The site on this DUF4440 domain-containing protein poses a mixed chemical problem. Charged side chains, exposed loop backbone and nonpolar strand residues lie close together, and a binder has to cover the greasy parts without stranding polar groups away from water. The binder is an 87-residue minibinder. Every structure and every change in binding described here is computed, and none is measured.

Target sequence: MPDTTDVIAAAEARAAALADGDAARLLELLHPDFCWTTHTGQVFDRTDYVRRNTEGVTVWRSQALVDPRVRVVGDTAVLLAEVADVVLGADGEPETFRMPMTQVWVRRGAGWVCLAGHAGPRLTATPTAG

Starting binder: VLEQIRRIVEQFRRAARIVLTFIARVLNEQNVDLDRLARILEVLRVLTRRLRRRVARVLAGDTEDPGEDLFGFGPDETGSAEYDEFF

A model of the two together, with the target as the first chain:
Amino acid sequence: MPDTTDVIAAAEARAAALADGDAARLLELLHPDFCWTTHTGQVFDRTDYVRRNTEGVTVWRSQALVDPRVRVVGDTAVLLAEVADVVLGADGEPETFRMPMTQVWVRRGAGWVCLAGHAGPRLTATPTAG
Amino acid sequence: VLEQIRRIVEQFRRAARIVLTFIARVLNEQNVDLDRLARILEVLRVLTRRLRRRVARVLAGDTEDPGEDLFGFGPDETGSAEYDEFF
């Protein structure tokens, strides 16, 4: 489906903007009424979300969307995925955070912008032997 | 204004001290891991950029929540940041 492909591409563009610390690009991908609910239940508006993610202590290396599934209803799309965030700690060691994530995207102009998102709780590592 | 700036600088100082401790540890290893050192320096660069932006906003008249610590590595040396912006 072209819409499904476009929504996934927009979500990947948002992930890239986070990794690059690109506040201007991130703002282009967010609806004016955007809000984000974190894995701890905090809610940030568009301004706070962009500030924290481009001015925060966390050094982003990448966000990968794992097996994204999109359902489009009219001008609204719901994206479900597991994300894998790779960040650096103060000790320079990469750490991967995995969590389920739901994103709501809406048509605006010729593209899609994120209206809302919710990060689920961090998934614990599964032993490789199990 | 000035009280907010002092709070931001103190938060930065605590976080930077943790990062500088890791730099010293890496440089003191028998085989210095230059890739790890580069990654720690990247963290320090991000903290400095964050300091500049927060101070600039306060000087422009914005108010910060006194309980908010955007530099928050916490008290341990592992530097595991609270990851409130997961997406």
């Amino acid at each position: 489906m072209p819409d499904t492909t476009d929504v996934i591409a927009a979500a990947e563009a948002r992930a890239a903007a986070l990794a690059d610390g690109d506040a201007a690009r991130l703002l282009e991908l967010l609806h004016p009424d955007f809000c984000w609910t974190t894995h701890t239940g905090q809610v940030f508006d568009r301004t706070d979300y962009v500030r924290r993610n481009t001015e925060g202590v966390t050094v982003w290396r990448s966000q990968a969307l794992v097996d994204p599934r999109v359902r489009v209803v009219g001008d609204t799309a719901v994206l479900l995925a597991e994300v894998a965030d790779v960040v650096l700690g103060a000790d320079g060691e990469p750490e991967t955070f995995r969590m389920p994530m739901t994103q709501v995207w809406v048509r605006r102009g010729a593209g899609w912008v994120c209206l809302a998102g919710h990060a689920g709780p961090r998934l614990t590592a599964t032993p490789t032997a199990g | 204004v000035l009280e907010q700036i002092r709070r931001i600088v103190e938060q930065f100082r605590r976080a930077a001290r943790i990062v500088l401790t890791f730099i010293a540890r890496v440089l003191n290893e028998q085989n210095v891991d230059l890739d790890r050192l580069a990654r720690i320096l990247e963290v320090l660069r991000v903290l400095t950029r964050r300091l500049r932006r927060r101070v600039a906003r306060v000087l422009a008249g914005d108010t910060e929540d006194p309980g908010e610590d955007l530099f928050g590595f916490g008290p341990d040396e592992t530097g595991s940041a609270e990851y409130d912006e997961f997406f």

Edited residues always belong to the binder, and the residues they contact belong to the target.

## Step 1: positions 22 and 50

The edits are asparagine in place of Phe22, in helix 1, and asparagine in place of Arg50, in helix 2. The starting binder has no reliable placement, so its contacts are unknown. The predicted hold on the target becomes far tighter, and this variant is now the current lead.

Asn22 hydrogen-bonds to the backbone of target Ala90 and rests against Asp91, while Asn50 bonds to the Gly56 backbone and rests against Glu55. Short amides plausibly suit these exposed loops, though the two contributions cannot be separated here.

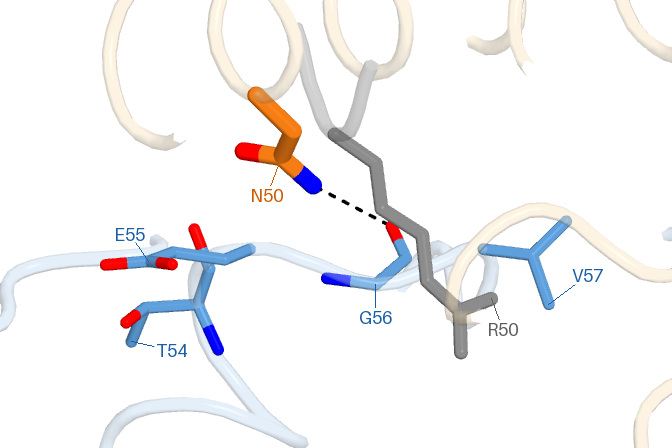
Asparagine (orange) in place of Arg50 (gray), with target residues Thr54 to Val57 (blue). The close-ups each come from a single predicted structure, whose polar contacts are dashed; the text counts only contacts that most of the models share.

## Step 2: positions 36 and 87

Tyrosine goes in place of Arg36, in helix 2, and isoleucine in place of the terminal Phe87. Arg36 bonds to the backbone of target Asp91 and forms a salt bridge with Glu93; Phe87 lies against Trp36, Tyr49, Asp85, Met99 and Met101. Next to the current lead, the variant is predicted to bind far worse.

Tyr36 keeps the backbone bond but not the salt bridge, and Ile87 only grazes its neighbours. The lost charge, the lost ring or both may be responsible.

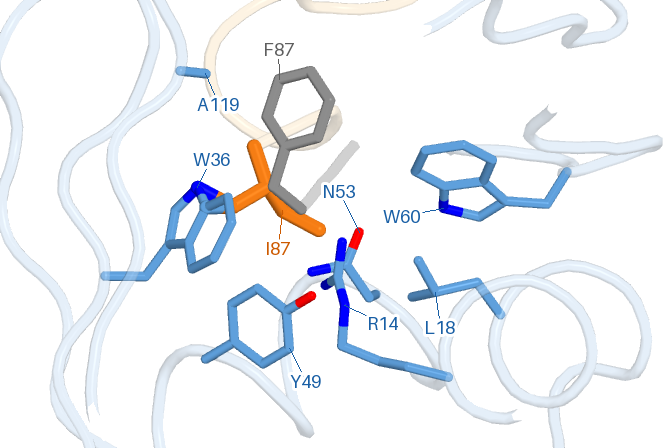
Isoleucine in place of Phe87, with target Trp36, Tyr49 and Trp60.

## Step 3: positions 71 and 85

In the binder's long loop, valine goes in place of Phe71 and leucine in place of Glu85. Phe71 skims target Glu55 to Val57, and Glu85 pairs with Arg52. The variant roughly keeps its predicted affinity, and neither edit is carried forward.

Val71 skims Val57, while Leu85 settles against Thr38, Thr40, Gln42 and Phe44. New packing may offset the missing salt bridge.

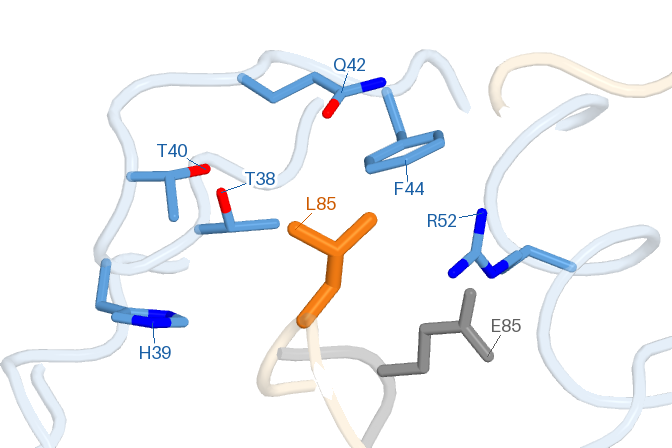
Leucine in place of Glu85, the old binder overlaid on the new pose, with target Thr38, Phe44 and Arg52.

## Step 4: positions 68 and 81

The loop takes tryptophan in place of Glu68, which pairs with target Arg51, and glutamate in place of Ala81, which brushes Val87, Glu95 and Phe97. The expectation is that binding stays about the same, and the current lead stands.

Trp68 lies against Phe44, Asp48 and Arg52, and Glu81 finds no lasting partner. Again, buried surface seems to substitute for a charge pair.

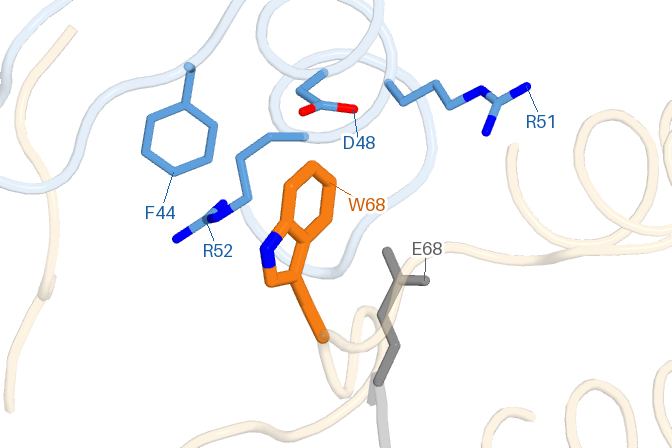
Tryptophan in place of Glu68, with target Phe44, Asp48, Arg51 and Arg52.

## Step 5: position 57

Leucine goes in place of Arg57, a helix 2 residue that lies against target Arg51 and forms a salt bridge with Glu55. With this edit, the binder is predicted to bind far worse.

Leu57 scarcely reaches Glu55, and binder Glu68 loses its bridge to Arg51. A branched, greasy side chain may be a poor match for this charged patch.

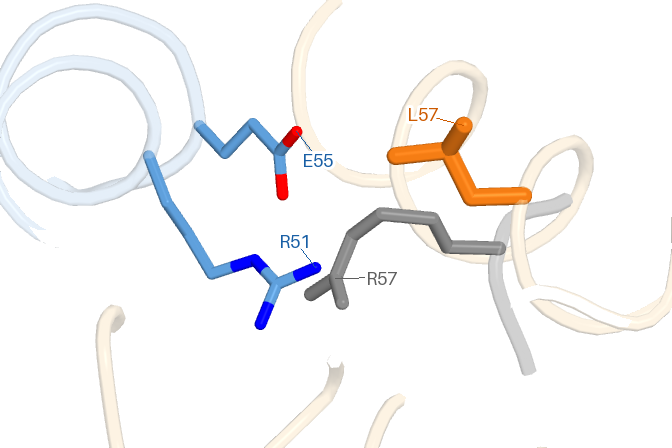
Leucine in place of Arg57, with target Arg51 and Glu55.

## Step 6: position 19

Glycine goes in place of Val19, in helix 1, which only brushes target Ala90. The calculation suggests much poorer binding.

The binder adopts a different pose, with Gly19 faintly touching Thr37. So slight an original contact does not explain the loss; glycine may instead destabilize the helix.

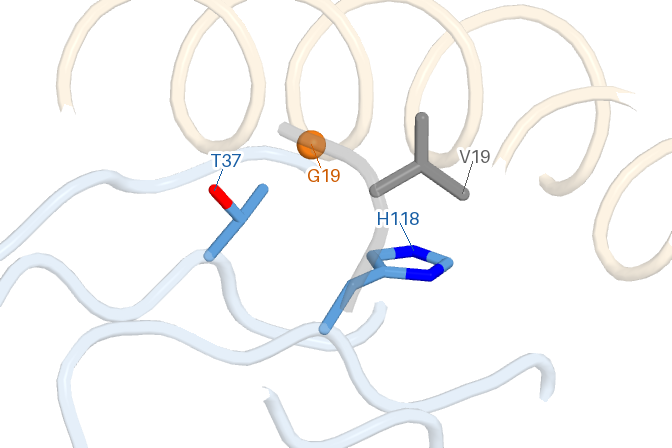
Glycine in place of Val19, the old binder overlaid on the new pose, with target Thr37 and His118.

## Step 7: position 54

The edit is glycine in place of Arg54, in helix 2, which rests on target Glu55 near the like-charged Arg51. The modelled hold becomes far looser.

Gly54 hardly meets Glu55, and the bridge from binder Glu68 to Arg51 disappears. Lost packing and a more flexible helix are both plausible causes.

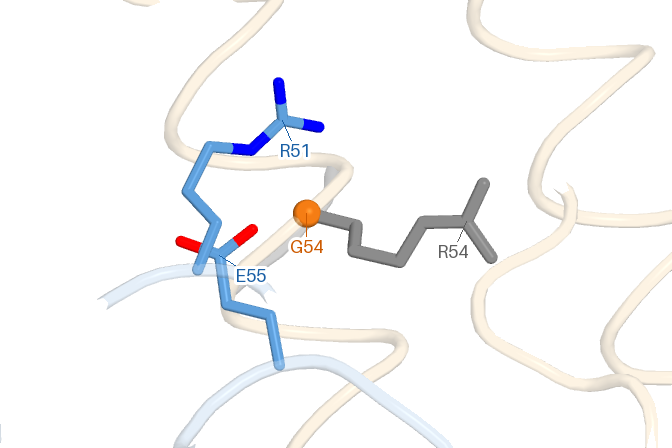
Glycine in place of Arg54, with target Arg51 and Glu55.

## Step 8: positions 57 and 86

Glycine goes in place of Arg57, the partner of target Glu55, and tyrosine in place of Phe86, a loop residue touching Thr58, Trp60, Asp85, Val87 and Phe97. The variant is predicted to bind about as well as the current lead, which stays.

Gly57 makes no steady contact, and Tyr86 moves to His39, Met99 and Arg122. Either tyrosine compensates, or the loss in step 5 owes more to adding leucine than to removing arginine.

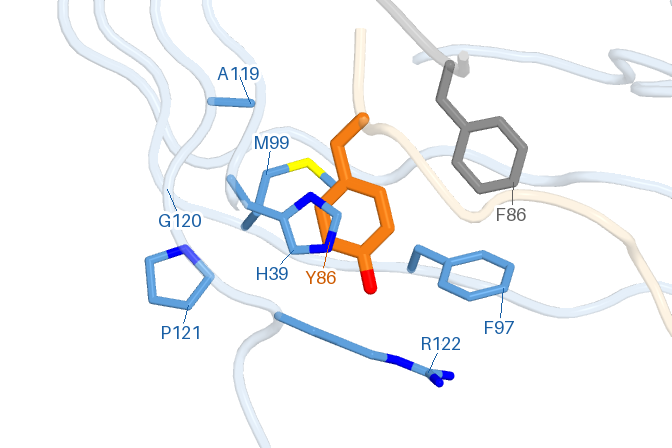
Tyrosine in place of Phe86, the old binder overlaid on the new pose, with target His39, Met99 and Arg122.

## Step 9: position 50

Leucine goes in place of Asn50, which touches target Glu55 and bonds to the Gly56 backbone. The variant loses a great deal of predicted affinity.

Leu50 still touches Glu55 but cannot form the hydrogen bond. The two side chains are similar in size, so the polar amide is probably what matters.

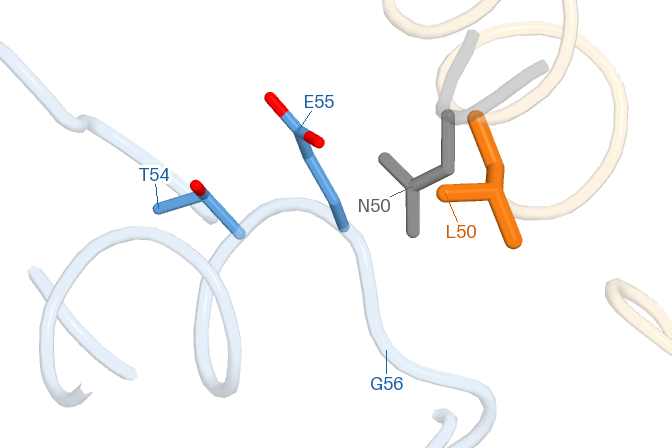
Leucine in place of Asn50, with target Thr54, Glu55 and Gly56.

## Step 10: position 70

Asparagine goes in place of Leu70, a loop residue that leans on target Glu55 and bonds backbone to backbone with Val57. Binding is expected to be essentially unchanged, and the edit is not kept.

Asn70 only grazes Val57, but binder Asp62 takes over from Glu68 in pairing with Arg51, and binder Glu82 reaches Val57 and Thr58. The loop appears able to rearrange and compensate.

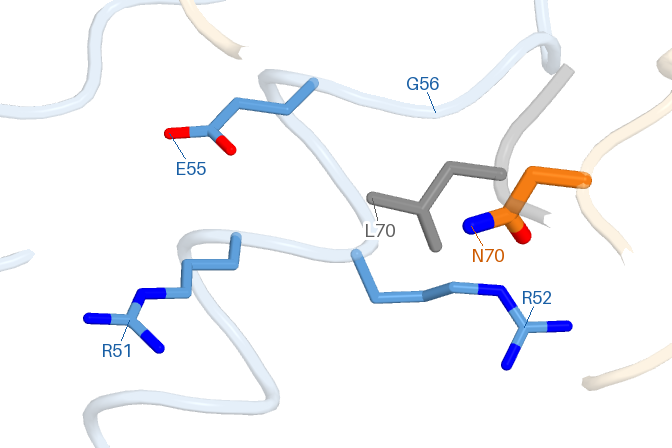
Asparagine in place of Leu70, with target Arg51, Arg52, Glu55 and Gly56.

## Step 11: position 86

Tryptophan goes in place of Phe86, whose neighbours include target Trp60, Val87 and Phe97. With this edit, the binder is predicted to bind about equally well, so the current lead is unchanged.

Trp86 covers His39, Phe97, Met99, Pro121 and Arg122, and its backbone bonds to Trp36. The larger ring seems to trade one resting place for a comparable one.

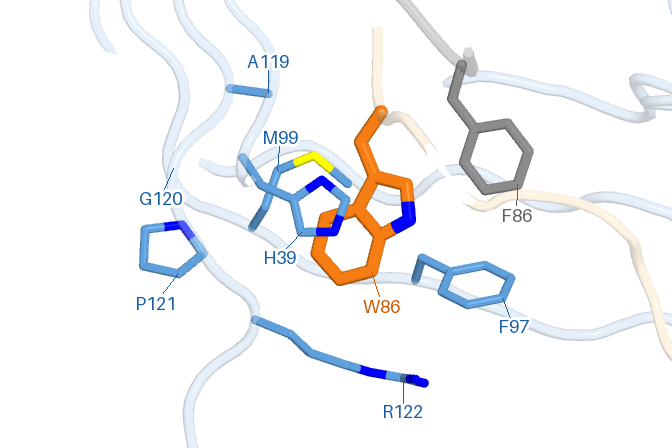
Tryptophan in place of Phe86, with target His39, Phe97, Met99 and Arg122.

## Step 12: positions 50 and 53

Helix 2 takes arginine in place of Asn50 and lysine in place of Arg53. Both old residues touch target Glu55; Asn50 bonds to the backbone of Gly56, and Arg53 to those of Gly21 and Thr54. The calculation points to much poorer binding.

Arg50 bonds to the Gly56 and Thr58 backbones, whereas Lys53 loses both bonds made at its position. Lysine may miss the forked guanidinium group, or arginine may be too bulky at position 50; the pair does not distinguish these.

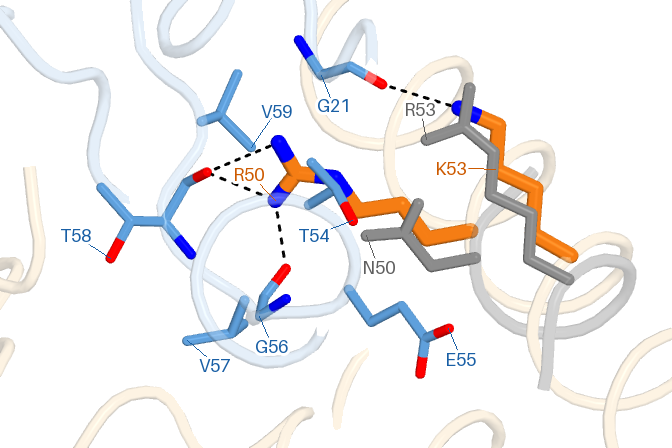
Arginine in place of Asn50 and lysine in place of Arg53, with target Gly21, Thr54, Gly56 and Thr58.

## Step 13: positions 72 and 86

The loop edits are aspartate in place of Gly72, which skims target Val57, and isoleucine in place of Phe86, which lies among Thr58, Trp60, Asp85, Val87 and Phe97. The predicted hold is tighter, and both edits enter the current lead.

Asp72 still only skims Val57, while Ile86 sits against Arg52 and Thr58. Binder Tyr83 gains a bond to the Leu88 backbone, and binder Phe87 gains one with His39 while giving up its packing against Trp36. The tail may seat better overall, but neither edit can be credited alone.

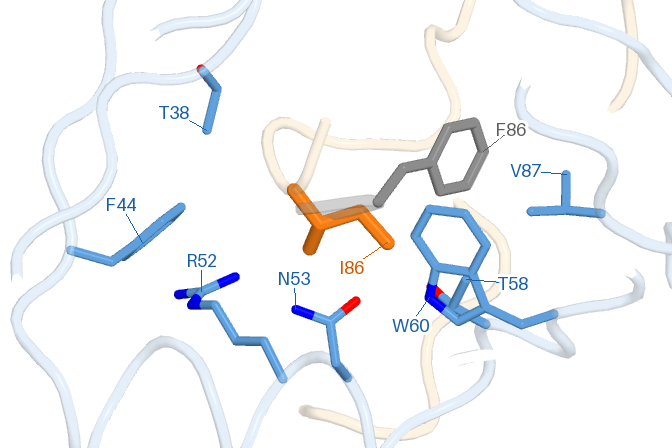
Isoleucine in place of Phe86, with target Arg52, Thr58, Trp60 and Val87.

## Step 14: position 49

Asparagine goes in place of Arg49, in helix 2, which lightly touches target Asp20, Gly21 and Thr54. Compared with the current lead, the variant is predicted to bind worse.

Asn49 has no persistent contact. Arginine may offer a longer-range attraction to Asp20 that a short, neutral side chain lacks.

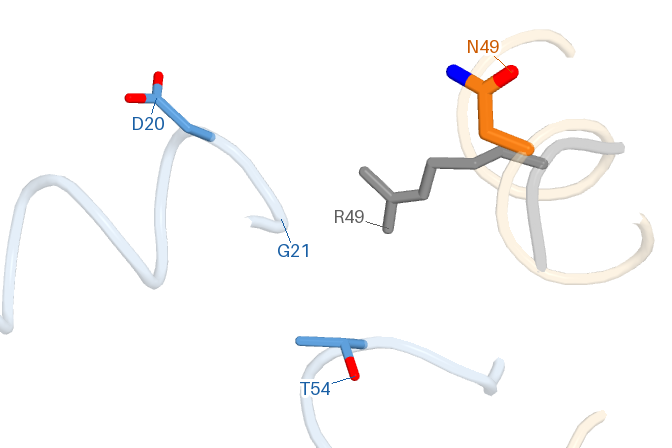
Asparagine in place of Arg49, with target Asp20, Gly21 and Thr54.

## Step 15: position 73

Aspartate goes in place of Phe73, a loop residue resting on target Val57 and Ala90. The variant loses predicted affinity.

Asp73 just brushes Val57, and binder Leu47 also loses contact with that valine. A small, charged group is probably poor cover for this nonpolar surface.

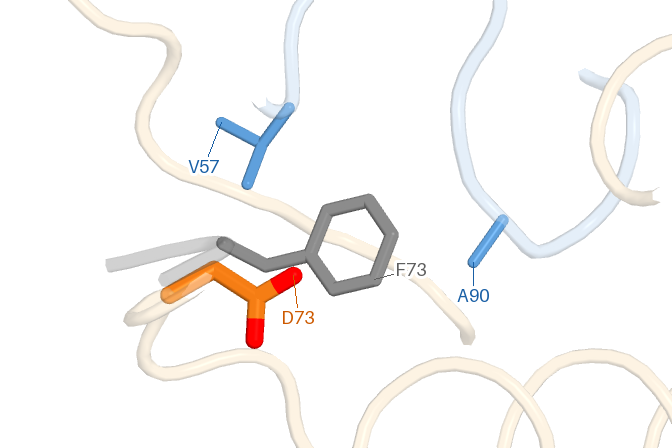
Aspartate in place of Phe73, with target Val57 and Ala90.

## Step 16: positions 49 and 70

Histidine goes in place of Arg49, near target Asp20, and methionine in place of Leu70, which contacts Glu55 and Val57. The expectation is weaker binding.

Met70 keeps the backbone bond to Val57 and touches Arg51, Glu55 and Gly56, while His49 has no steady partner. Step 14 makes the missing arginine the likelier cause, although methionine is not tested alone.

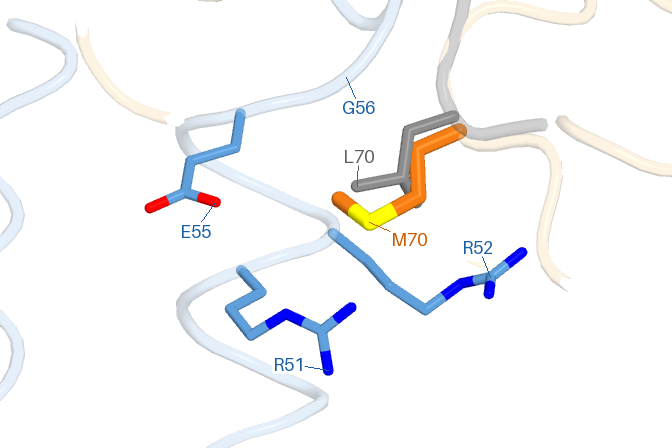
Methionine in place of Leu70, with target Arg51, Glu55 and Gly56.

## Step 17: positions 85 and 86

Leucine goes in place of both Glu85, now touching target Gln42, and Ile86, touching Arg52 and Thr58. With these edits, the binder is predicted to bind about equally well, and neither is kept.

Leu85 meets His39, Thr58 and Phe97, and Leu86 meets Thr38, Phe44, Tyr49, Arg52 and Asn53. Binder Tyr83 and Phe87 lose the hydrogen bonds gained in step 13, which may cancel the extra packing.

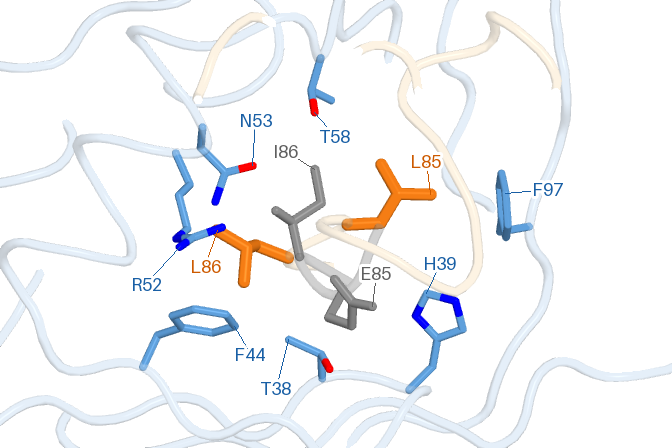
Leucine in place of Glu85 and Ile86, with target His39, Phe44, Arg52 and Phe97.

## Step 18: position 84

Tyrosine goes in place of Asp84, a loop residue that scarcely touches target His39. The calculation suggests better binding, and the variant becomes the current lead.

Tyr84 lies against Thr58 and Val87, and binder Arg36, Ile40 and Val43 gain contacts with the target loop at Ala90 and Gly92. The ring probably buries surface that aspartate leaves unused.

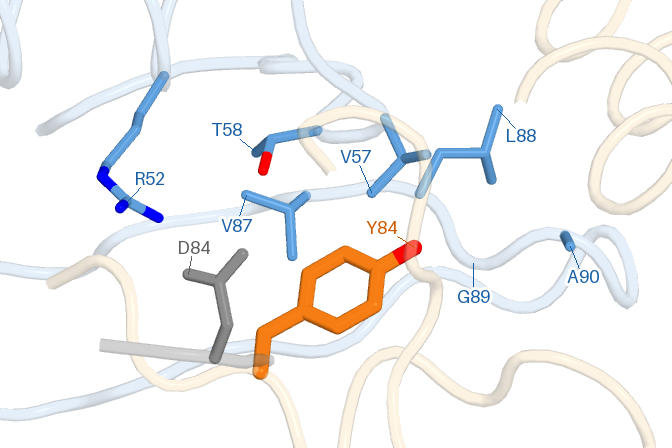
Tyrosine in place of Asp84, with target Thr58, Val87 and Ala90.

## What the predictions favor

The best-ranked design carries Asn22, Asn50, Asp72, Tyr84 and Ile86. Its interface is modelled with confidence, and it is predicted to bind far better than the start.

Final binder: VLEQIRRIVEQFRRAARIVLTNIARVLNEQNVDLDRLARILEVLRVLTRNLRRRVARVLAGDTEDPGEDLFDFGPDETGSAEYYEIF

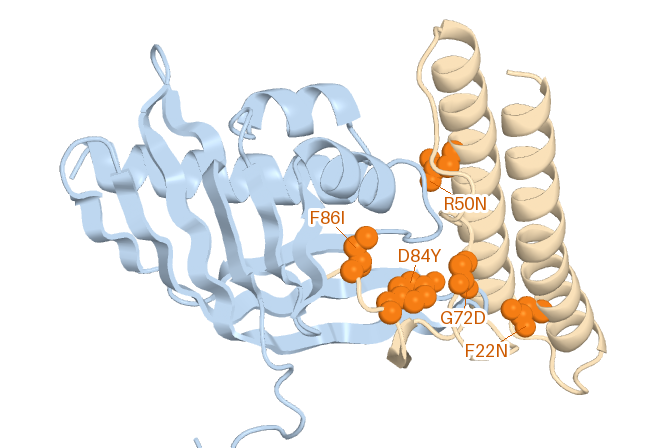
The final complex, with the target pale blue, the binder pale orange and the side chains that differ from the start as orange spheres.

On the binder's helices, the predictions favor polar side chains that bond to exposed target backbone: Asn22 to Ala90, Arg36 to Asp91, Asn50 to Gly56, and Arg53 to Gly21 and Thr54. Of these, only Asn50 is tested alone. They also favor arginine at binder positions 49, 54 and 57, near target Asp20 and Glu55, though glycine at 57 is tolerated alongside Tyr86.

In the binder's loop, they favor aromatic rings at 73, over target Val57 and Ala90, at 84, over Thr58 and Val87, and probably at 87. Binder positions 68, 70, 71, 85 and 86 are more forgiving, and extra contacts there often bring no predicted gain; Ile86 is favored as a pair with Asp72.

The edits to avoid, by these predictions, are leucine at binder positions 50 and 57, glycine at helical positions 19 and 54, a shorter, uncharged side chain at 49, and aspartate in place of the ring at 73.